Binding a helix and its flanking loops on GDP-mannose 4,6-dehydratase

This site on GDP-mannose 4,6-dehydratase poses a problem of mixed chemistry. A helix rich in aliphatic, aromatic and methionine side chains lies between loops bearing charged residues and polar backbone groups. Burying nonpolar surface is generally favorable, whereas burying a polar group is costly unless a new partner replaces its water.

The target sequence is: MFQDVLELGNLNAERDWGFAGDYVRAMWQMLQQEQPDDYVIATGEKHTVREFTTLAFAHVDIHIQWVGEGLNEVGVDSSTGIVRVRVEPRYFRPAEVDLLVGDSSKARAQFNWEPSCSFQQLVQMMMDADLQSVSSER

The starting design, an 86-residue minibinder, is: SSWKRYKRGPGNYEFPILSLKGIEKFLKKNIKTYEELVEFMADISGRSEKEVKAALKKYQKKHGVDLKKLTAKQKLDAMREIFRNQ

Folding the sequences together gives this model.
């Protein structure tokens, strides 16, 4: 089901990970407004690739311990000692300061938009979809 | 379809600015048939497809339009009217 070792780029890279369904719901809410306007839709939270990966493995009952740093960082299954994640130099780019985390306060104030799920729930949904896709194809 | 899919994982995922013009472009690109419009409207509103079809048929009668030939702008106008009158 999983590769022997998952190879990733920069584990410190951050993004505002959002649920597309919340964006579509924001469309619905905005279309109900009498006065048209433009809105930033974002969770306002940043999470690293490391955080995503930790939660993704936890979803399949693998508890990652991160050891080392930079190109030498690995994620190890804490119960077995098996390496599950490593940094692949070809994919590694230094973390950049991303100051573009969106501010959705206008949408929140105007039509009470809020994210419907936590980052943890979003990761769970993505993992469930990926696992079902692999199973269907095999 | 693209509008139903999640795209999450290591990498780039950012929502575009939500605007009426942006929604119009989205509709032009992604919602081409009456059936797709019904499905989209039901999904974003939480209504059944049966309820959406009923609302669209009322809209067709009121405005004298052909639901199978709406432009992207006309789809947007219909959605705004129907959703604001729920």
């Amino acid at each position: 089901m999983f590769q022997d070792v998952l190879e990733l780029g920069n584990l410190n890279a951050e993004r505002d990970w959002g649920f597309a369904g919340d964006y579509v719901r924001a469309m619905w809410q905005m279309l109900q407004q009498e006065q048209p306007d433009d809105y930033v839709i974002a969770t306002g939270e940043k999470h690293t690739v490391r955080e995503f990966t930790t939660l993704a493995f936890a979803h399949v009952d693998i508890h990652i311990q991160w050891v080392g740093e930079g190109l030498n960082e690995v994620g190890v299954d804490s119960s077995t000692g098996i390496v599950r994640v490593r940094v692949e130099p070809r994919y590694f780019r230094p973390a950049e300061v991303d100051l573009l985390v969106g501010d959705s306060s206008k949408a929140r104030a105007q039509f009470n938009w809020e994210p419907s799920c936590s980052f943890q729930q979003l990761v769970q949904m993505m993992m469930d979809a990926d696992l079902q896709s692999v199973s269907s194809e095999r | 379809s693209s509008w139903k899919r999640y795209k999450r994982g290591p990498g780039n995922y950012e929502f575009p600015i939500l605007s009426l013009k942006g929604i119009e472009k989205f509709l032009k690109k992604n919602i081409k048939t009456y059936e797709e419009l019904v499905e989209f409207m039901a999904d974003i509103s939480g209504r059944s497809e049966k309820e959406v079809k009923a609302a669209l048929k009322k809209y067709q009668k009121k405005h004298g339009v052909d639901l199978k030939k709406l432009t992207a702008k006309q789809k947007l106008d219909a959605m705004r009217e129907i959703f604001r009158n729920q």

All structures and effects described here are a model's predictions, plausible but untested by experiment. Mutations are always in the binder, and each mutant is compared with the parent sequence, the best design up to that point.

Y6->I/I23->W is predicted to be very harmful. In the parent sequence, I23 of helix 2 rests against target M27, M30 and L31, while Y6 of helix 1 has no stable contact. The mutant cannot be placed reliably on the target. Tryptophan may be too bulky for that patch, although the two mutations are not tested separately.

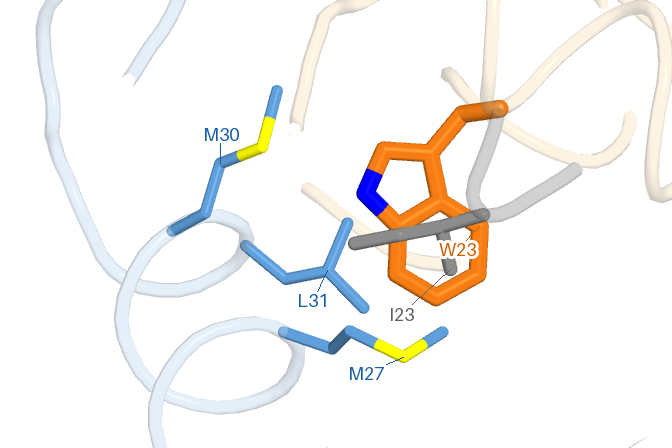
I23->W beside target M27, M30 and L31, with the old side chain gray, the new one orange and the target residues blue. The close-ups each come from a single predicted structure, whose polar contacts are dashed; the description keeps to bonds found in a majority of the models.

I17->A/I44->Q is predicted to be helpful. Loop residue 17 gives up packing against target D38 and V40 and only grazes Y39. In helix 3, Q44 leaves target V24 but stays against W28, adding a hydrogen bond to it from the binder backbone. Elsewhere, binder Y6 gains packing with target A20 and a backbone hydrogen bond with G21, and binder F26 reaches target V24, while binder F83 and R84 lose some packing. The gain may reflect this broader resettling, and neither mutation can be credited alone. Both enter the parent sequence.

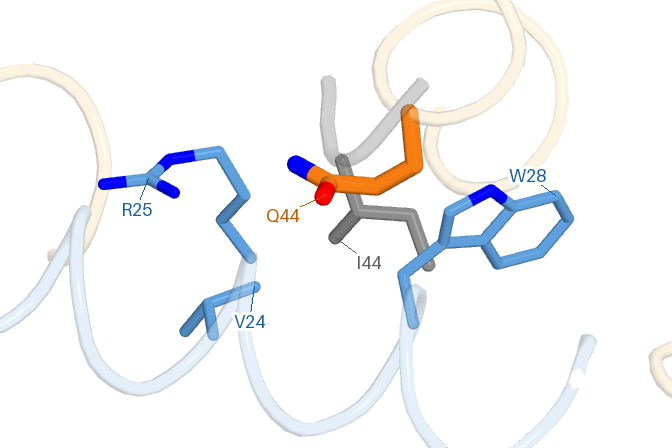
I44->Q with target V24, R25 and W28.

Y6->M/P16->D is predicted to be harmless but brings no gain, so it is not kept. M6 only brushes target A20 and G21, losing the tyrosine's hydrogen bond and its packing against A20 and V24. In the binder loop, D16 lightly meets target Y39 and V40, where proline had no steady partner. The Y6 contacts thus appear replaceable.

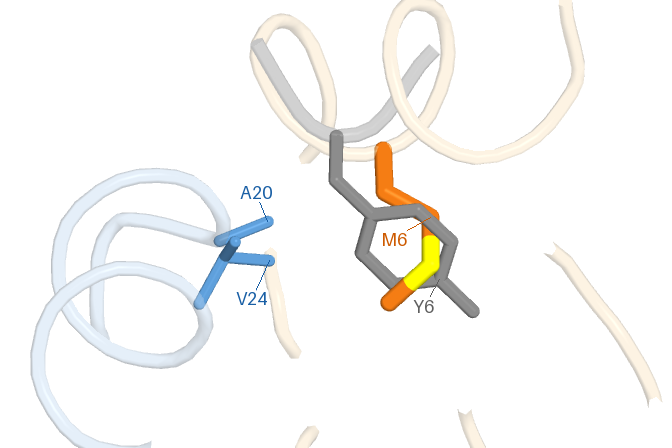
Y6->M near target A20 and V24.

For L18->G/Q44->L, the predicted effect is strongly harmful. Binder L18 reaches from the loop into a hydrophobic cluster of target A26, M27, M30, Y39 and I41. Glycine retains the backbone hydrogen bond with Y39 but none of the packing. L44 lies against target V24 and W28 without the hydrogen bond, and the binder shifts. Vacating the cluster is a likely cause, though L44 may contribute.

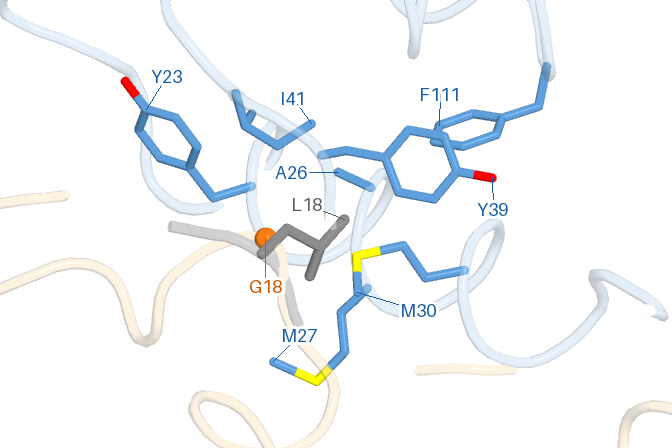
L18->G among target Y23, A26, M27, M30, Y39 and I41.

Q44->A is predicted to be neutral, and the parent sequence stands. Alanine still contacts target W28 but loses the hydrogen bond, suggesting that neither this bond nor the glutamine amide is essential.

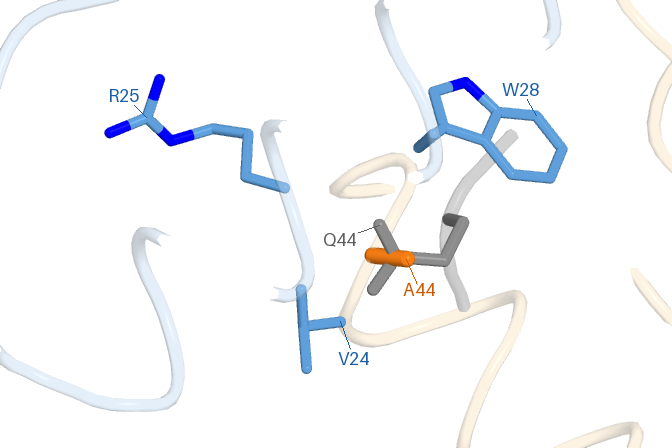
Q44->A beside target V24, R25 and W28.

The model finds L18->Y harmless, though no improvement. Tyrosine keeps the backbone bond with target Y39 and nestles against Y23, M27, M30 and I41. The cluster apparently accepts an aromatic ring in place of leucine.

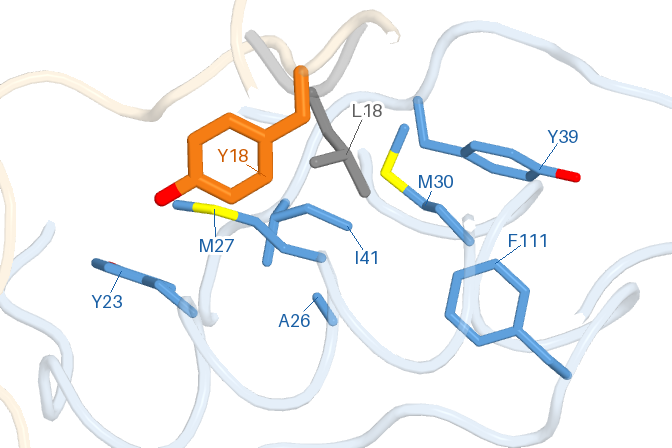
L18->Y among target Y23, A26, M27, M30, Y39 and I41.

Y13->F/R80->E is predicted to be severely harmful. R80, in binder helix 5, lies against target L31 and hydrogen-bonds to the backbone of L31, Q33 and E34, whereas loop residue Y13 merely skims target D16 and G18. No dependable complex emerges for the mutant. Glutamate cannot donate hydrogen bonds to backbone carbonyls and brings negative charge near target E34, making it the likelier, but unproven, cause.

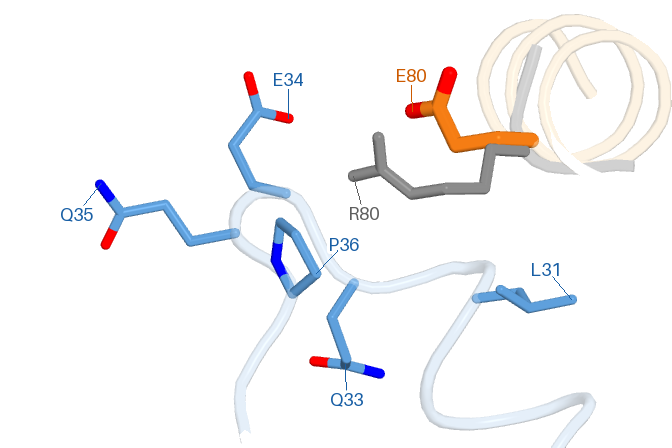
R80->E, laid onto the parent's pose, with target L31, Q33, E34 and P36.

With P16->E, the prediction is essentially unchanged. Replacing proline frees a backbone NH, and E16 forms a main-chain hydrogen bond with target I41. The bond between binder Y6 and target G21 disappears, so there may be little net gain.

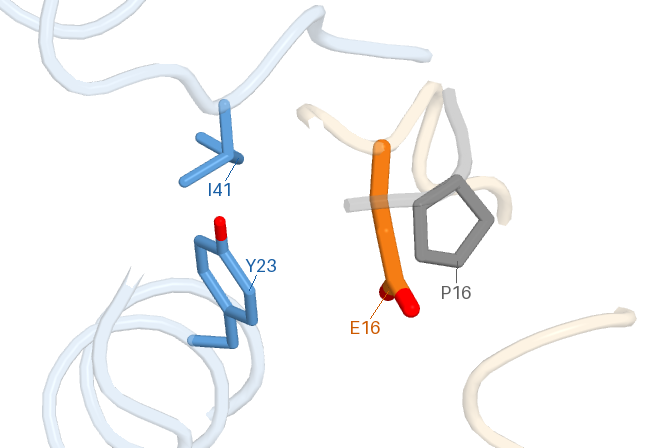
P16->E beside target Y23 and I41.

F15->V is predicted to be harmless. In the parent sequence this loop phenylalanine only grazes target I41, so little seems to be lost when valine makes no lasting contact.

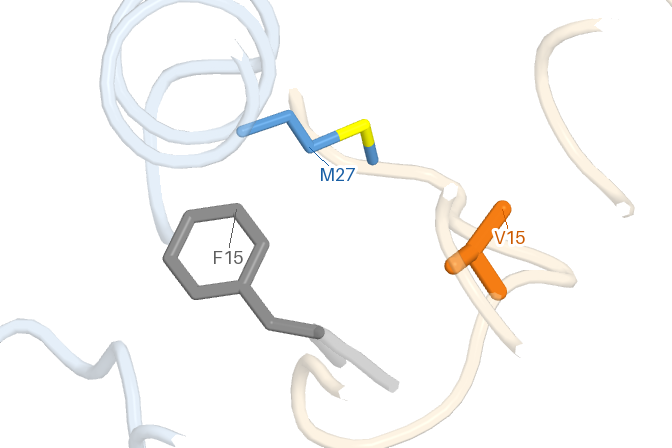
F15->V near target M27, with the old binder laid onto the new pose.

Y13->I/L18->K comes out as harmful in the model. Position 13 loses its faint contacts, and K18 only brushes target M30, D38 and Y39, without leucine's packing or backbone bond. Binder F40 gains contact with target W28, but binder M79 loses its hydrogen bond to target Q32. The cost of burying a charge in the hydrophobic cluster probably matters most.

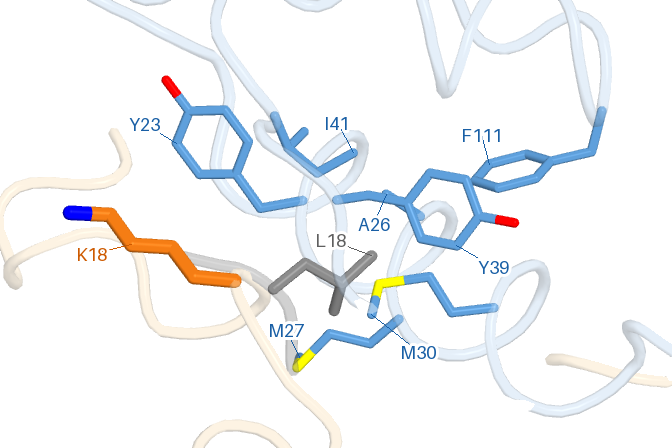
L18->K among target Y23, A26, M27, M30, Y39 and I41.

L18->V/R80->W is predicted to be highly harmful, leaving no trustworthy placement of the binder. Valine may be too short to fill the cluster around target M27 and M30, and tryptophan cannot reproduce arginine's array of hydrogen bonds to the target backbone. Either loss, or both, could be responsible.

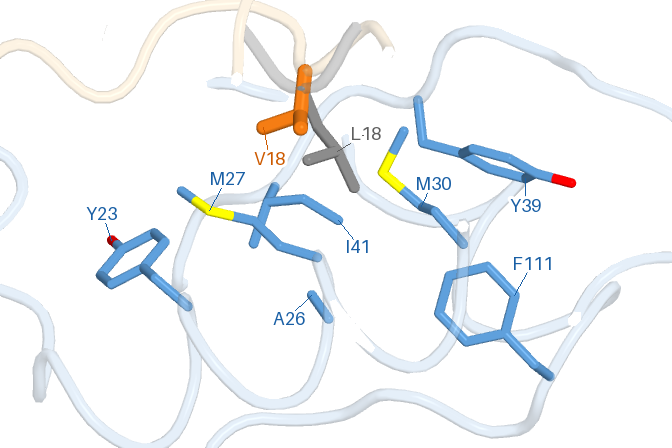
L18->V among target Y23, A26, M27, M30, Y39 and I41.

A harmful effect is predicted for F15->L/Q44->S. The binder shifts, and L15 leaves target I41 to skim L100, V101 and G102. S44 contacts target V24 and W28 without the hydrogen bond. Binder Y6 loses target A20, G21 and V24, while binder W3 reaches that valine. The displacement may explain the result, but it cannot be assigned to either mutation.

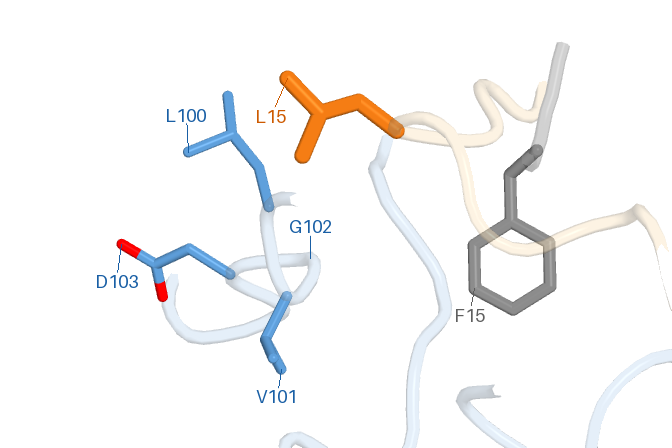
F15->L near target L100, V101 and G102, with the old binder laid onto the new pose.

Q44->W is predicted to be very harmful. Glutamine sits directly against target W28, and with tryptophan in its place the model finds no reliable complex. Since alanine is tolerated here, crowding by the large indole is a likelier explanation than loss of the glutamine.

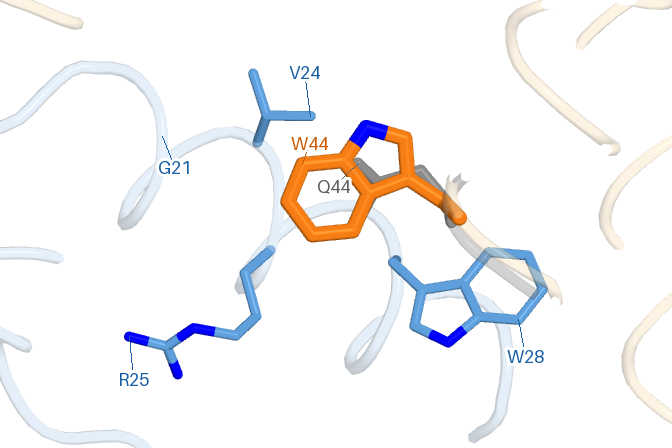
Q44->W with target G21, V24, R25 and W28.

F15->S makes no appreciable difference to the prediction. Serine loses the light contact with target I41, and the bond between binder Y6 and target G21 again appears dispensable.

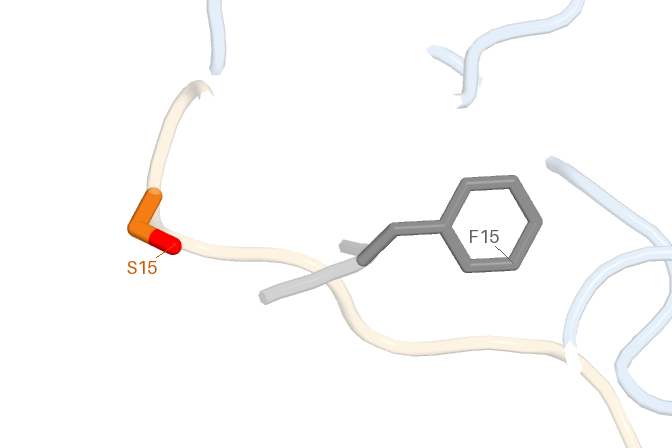
F15->S, with the old binder laid onto the new pose and no target residue close enough to draw.

F15->T is predicted to be harmless as well. Threonine trades the faint contact with target I41 for packing against V40 and G102, while binder Y6 loses its backbone bond. The new contacts bring no evident advantage, and the parent sequence keeps F15.

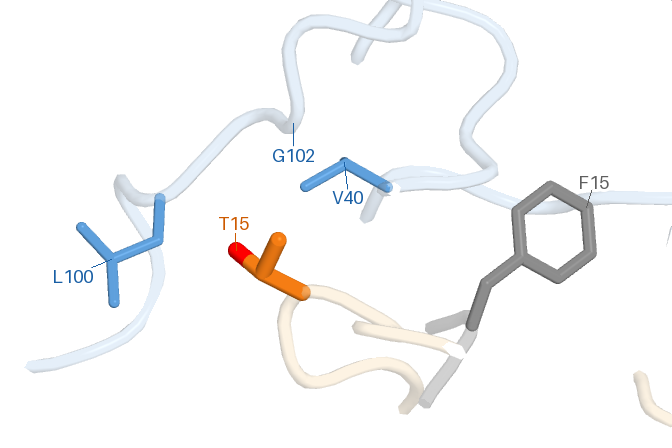
F15->T near target V40, L100 and G102, with the old binder laid onto the new pose.

For F40->N/R84->Y, the model predicts a very harmful effect. In the parent sequence, F40 of helix 3 lies against target V24, and R84 of the terminal loop only brushes target Q32, Q33 and E34. The mutant has no well-defined position on the target. Exchanging a nonpolar ring for a small amide seems the more damaging change, but neither mutation is tested alone.

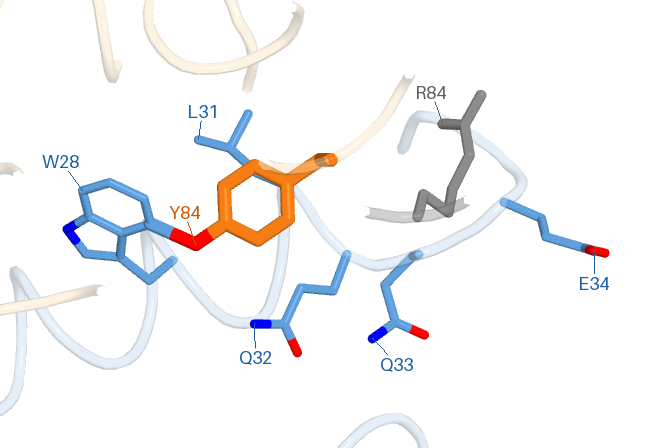
R84->Y near target W28, L31, Q32, Q33 and E34.

P10->R is predicted to be helpful and joins the parent sequence. The loop proline rests against target M126, whereas arginine only grazes target A20. Binder K7 gains packing against target G21 as binder Y6 loses its hydrogen bond there. These contacts do not readily explain the improvement.

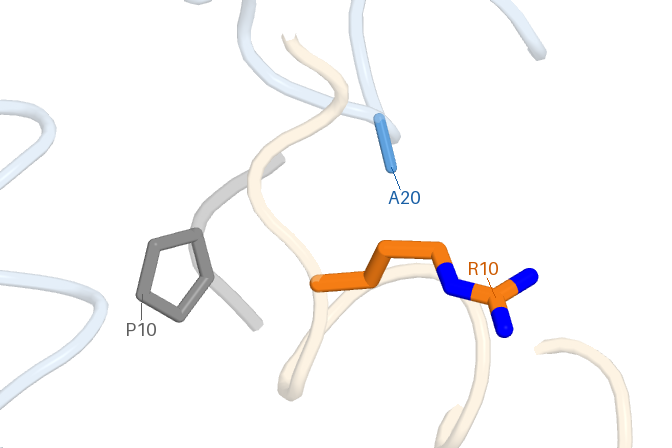
P10->R near target A20, with the old binder laid onto the new pose.

The best design overall carries P10->R/I17->A/I44->Q. It is predicted to be far better than the starting design, and its interface is modelled with confidence.

Its sequence is: SSWKRYKRGRGNYEFPALSLKGIEKFLKKNIKTYEELVEFMADQSGRSEKEVKAALKKYQKKHGVDLKKLTAKQKLDAMREIFRNQ

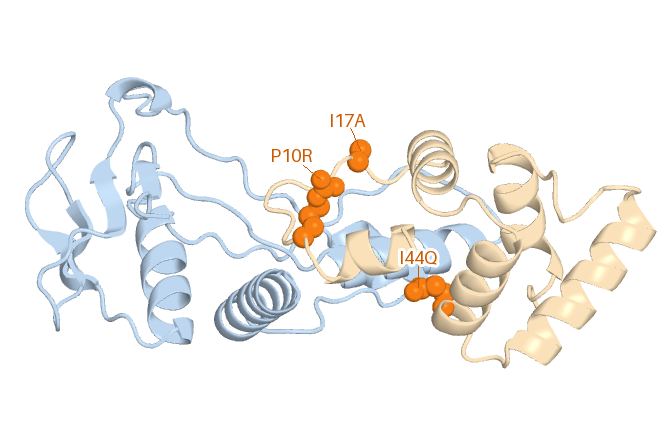
The whole final complex, with the target pale blue, the binder pale orange and the side chains that differ from the start as orange spheres.

The predictions favor a binder that covers the target helix with well-fitted nonpolar side chains and hydrogen-bonds to the backbone beside it. Binder position 18 calls for leucine or tyrosine in the cluster around target M27, M30 and I41. Arginine is favored at position 80, where it meets the target backbone at L31, Q33 and E34. Binder L20, I23, F26, F40, L76, M79 and F83 extend the nonpolar cover over target V24, M27, W28, M30 and L31. Against target W28, position 44 suits glutamine or alanine. Position 15 tolerates small or polar residues, although F15 packs against the target in the final complex, and R10 and A17 are retained without a clear side-chain role.

The clearest thing to avoid is tryptophan at binder position 44. The predictions also disfavor glycine, valine or lysine at 18, tryptophan at 23, asparagine at 40, leucine or serine at 44, and glutamate or tryptophan at 80, though each of these appears only alongside a second mutation.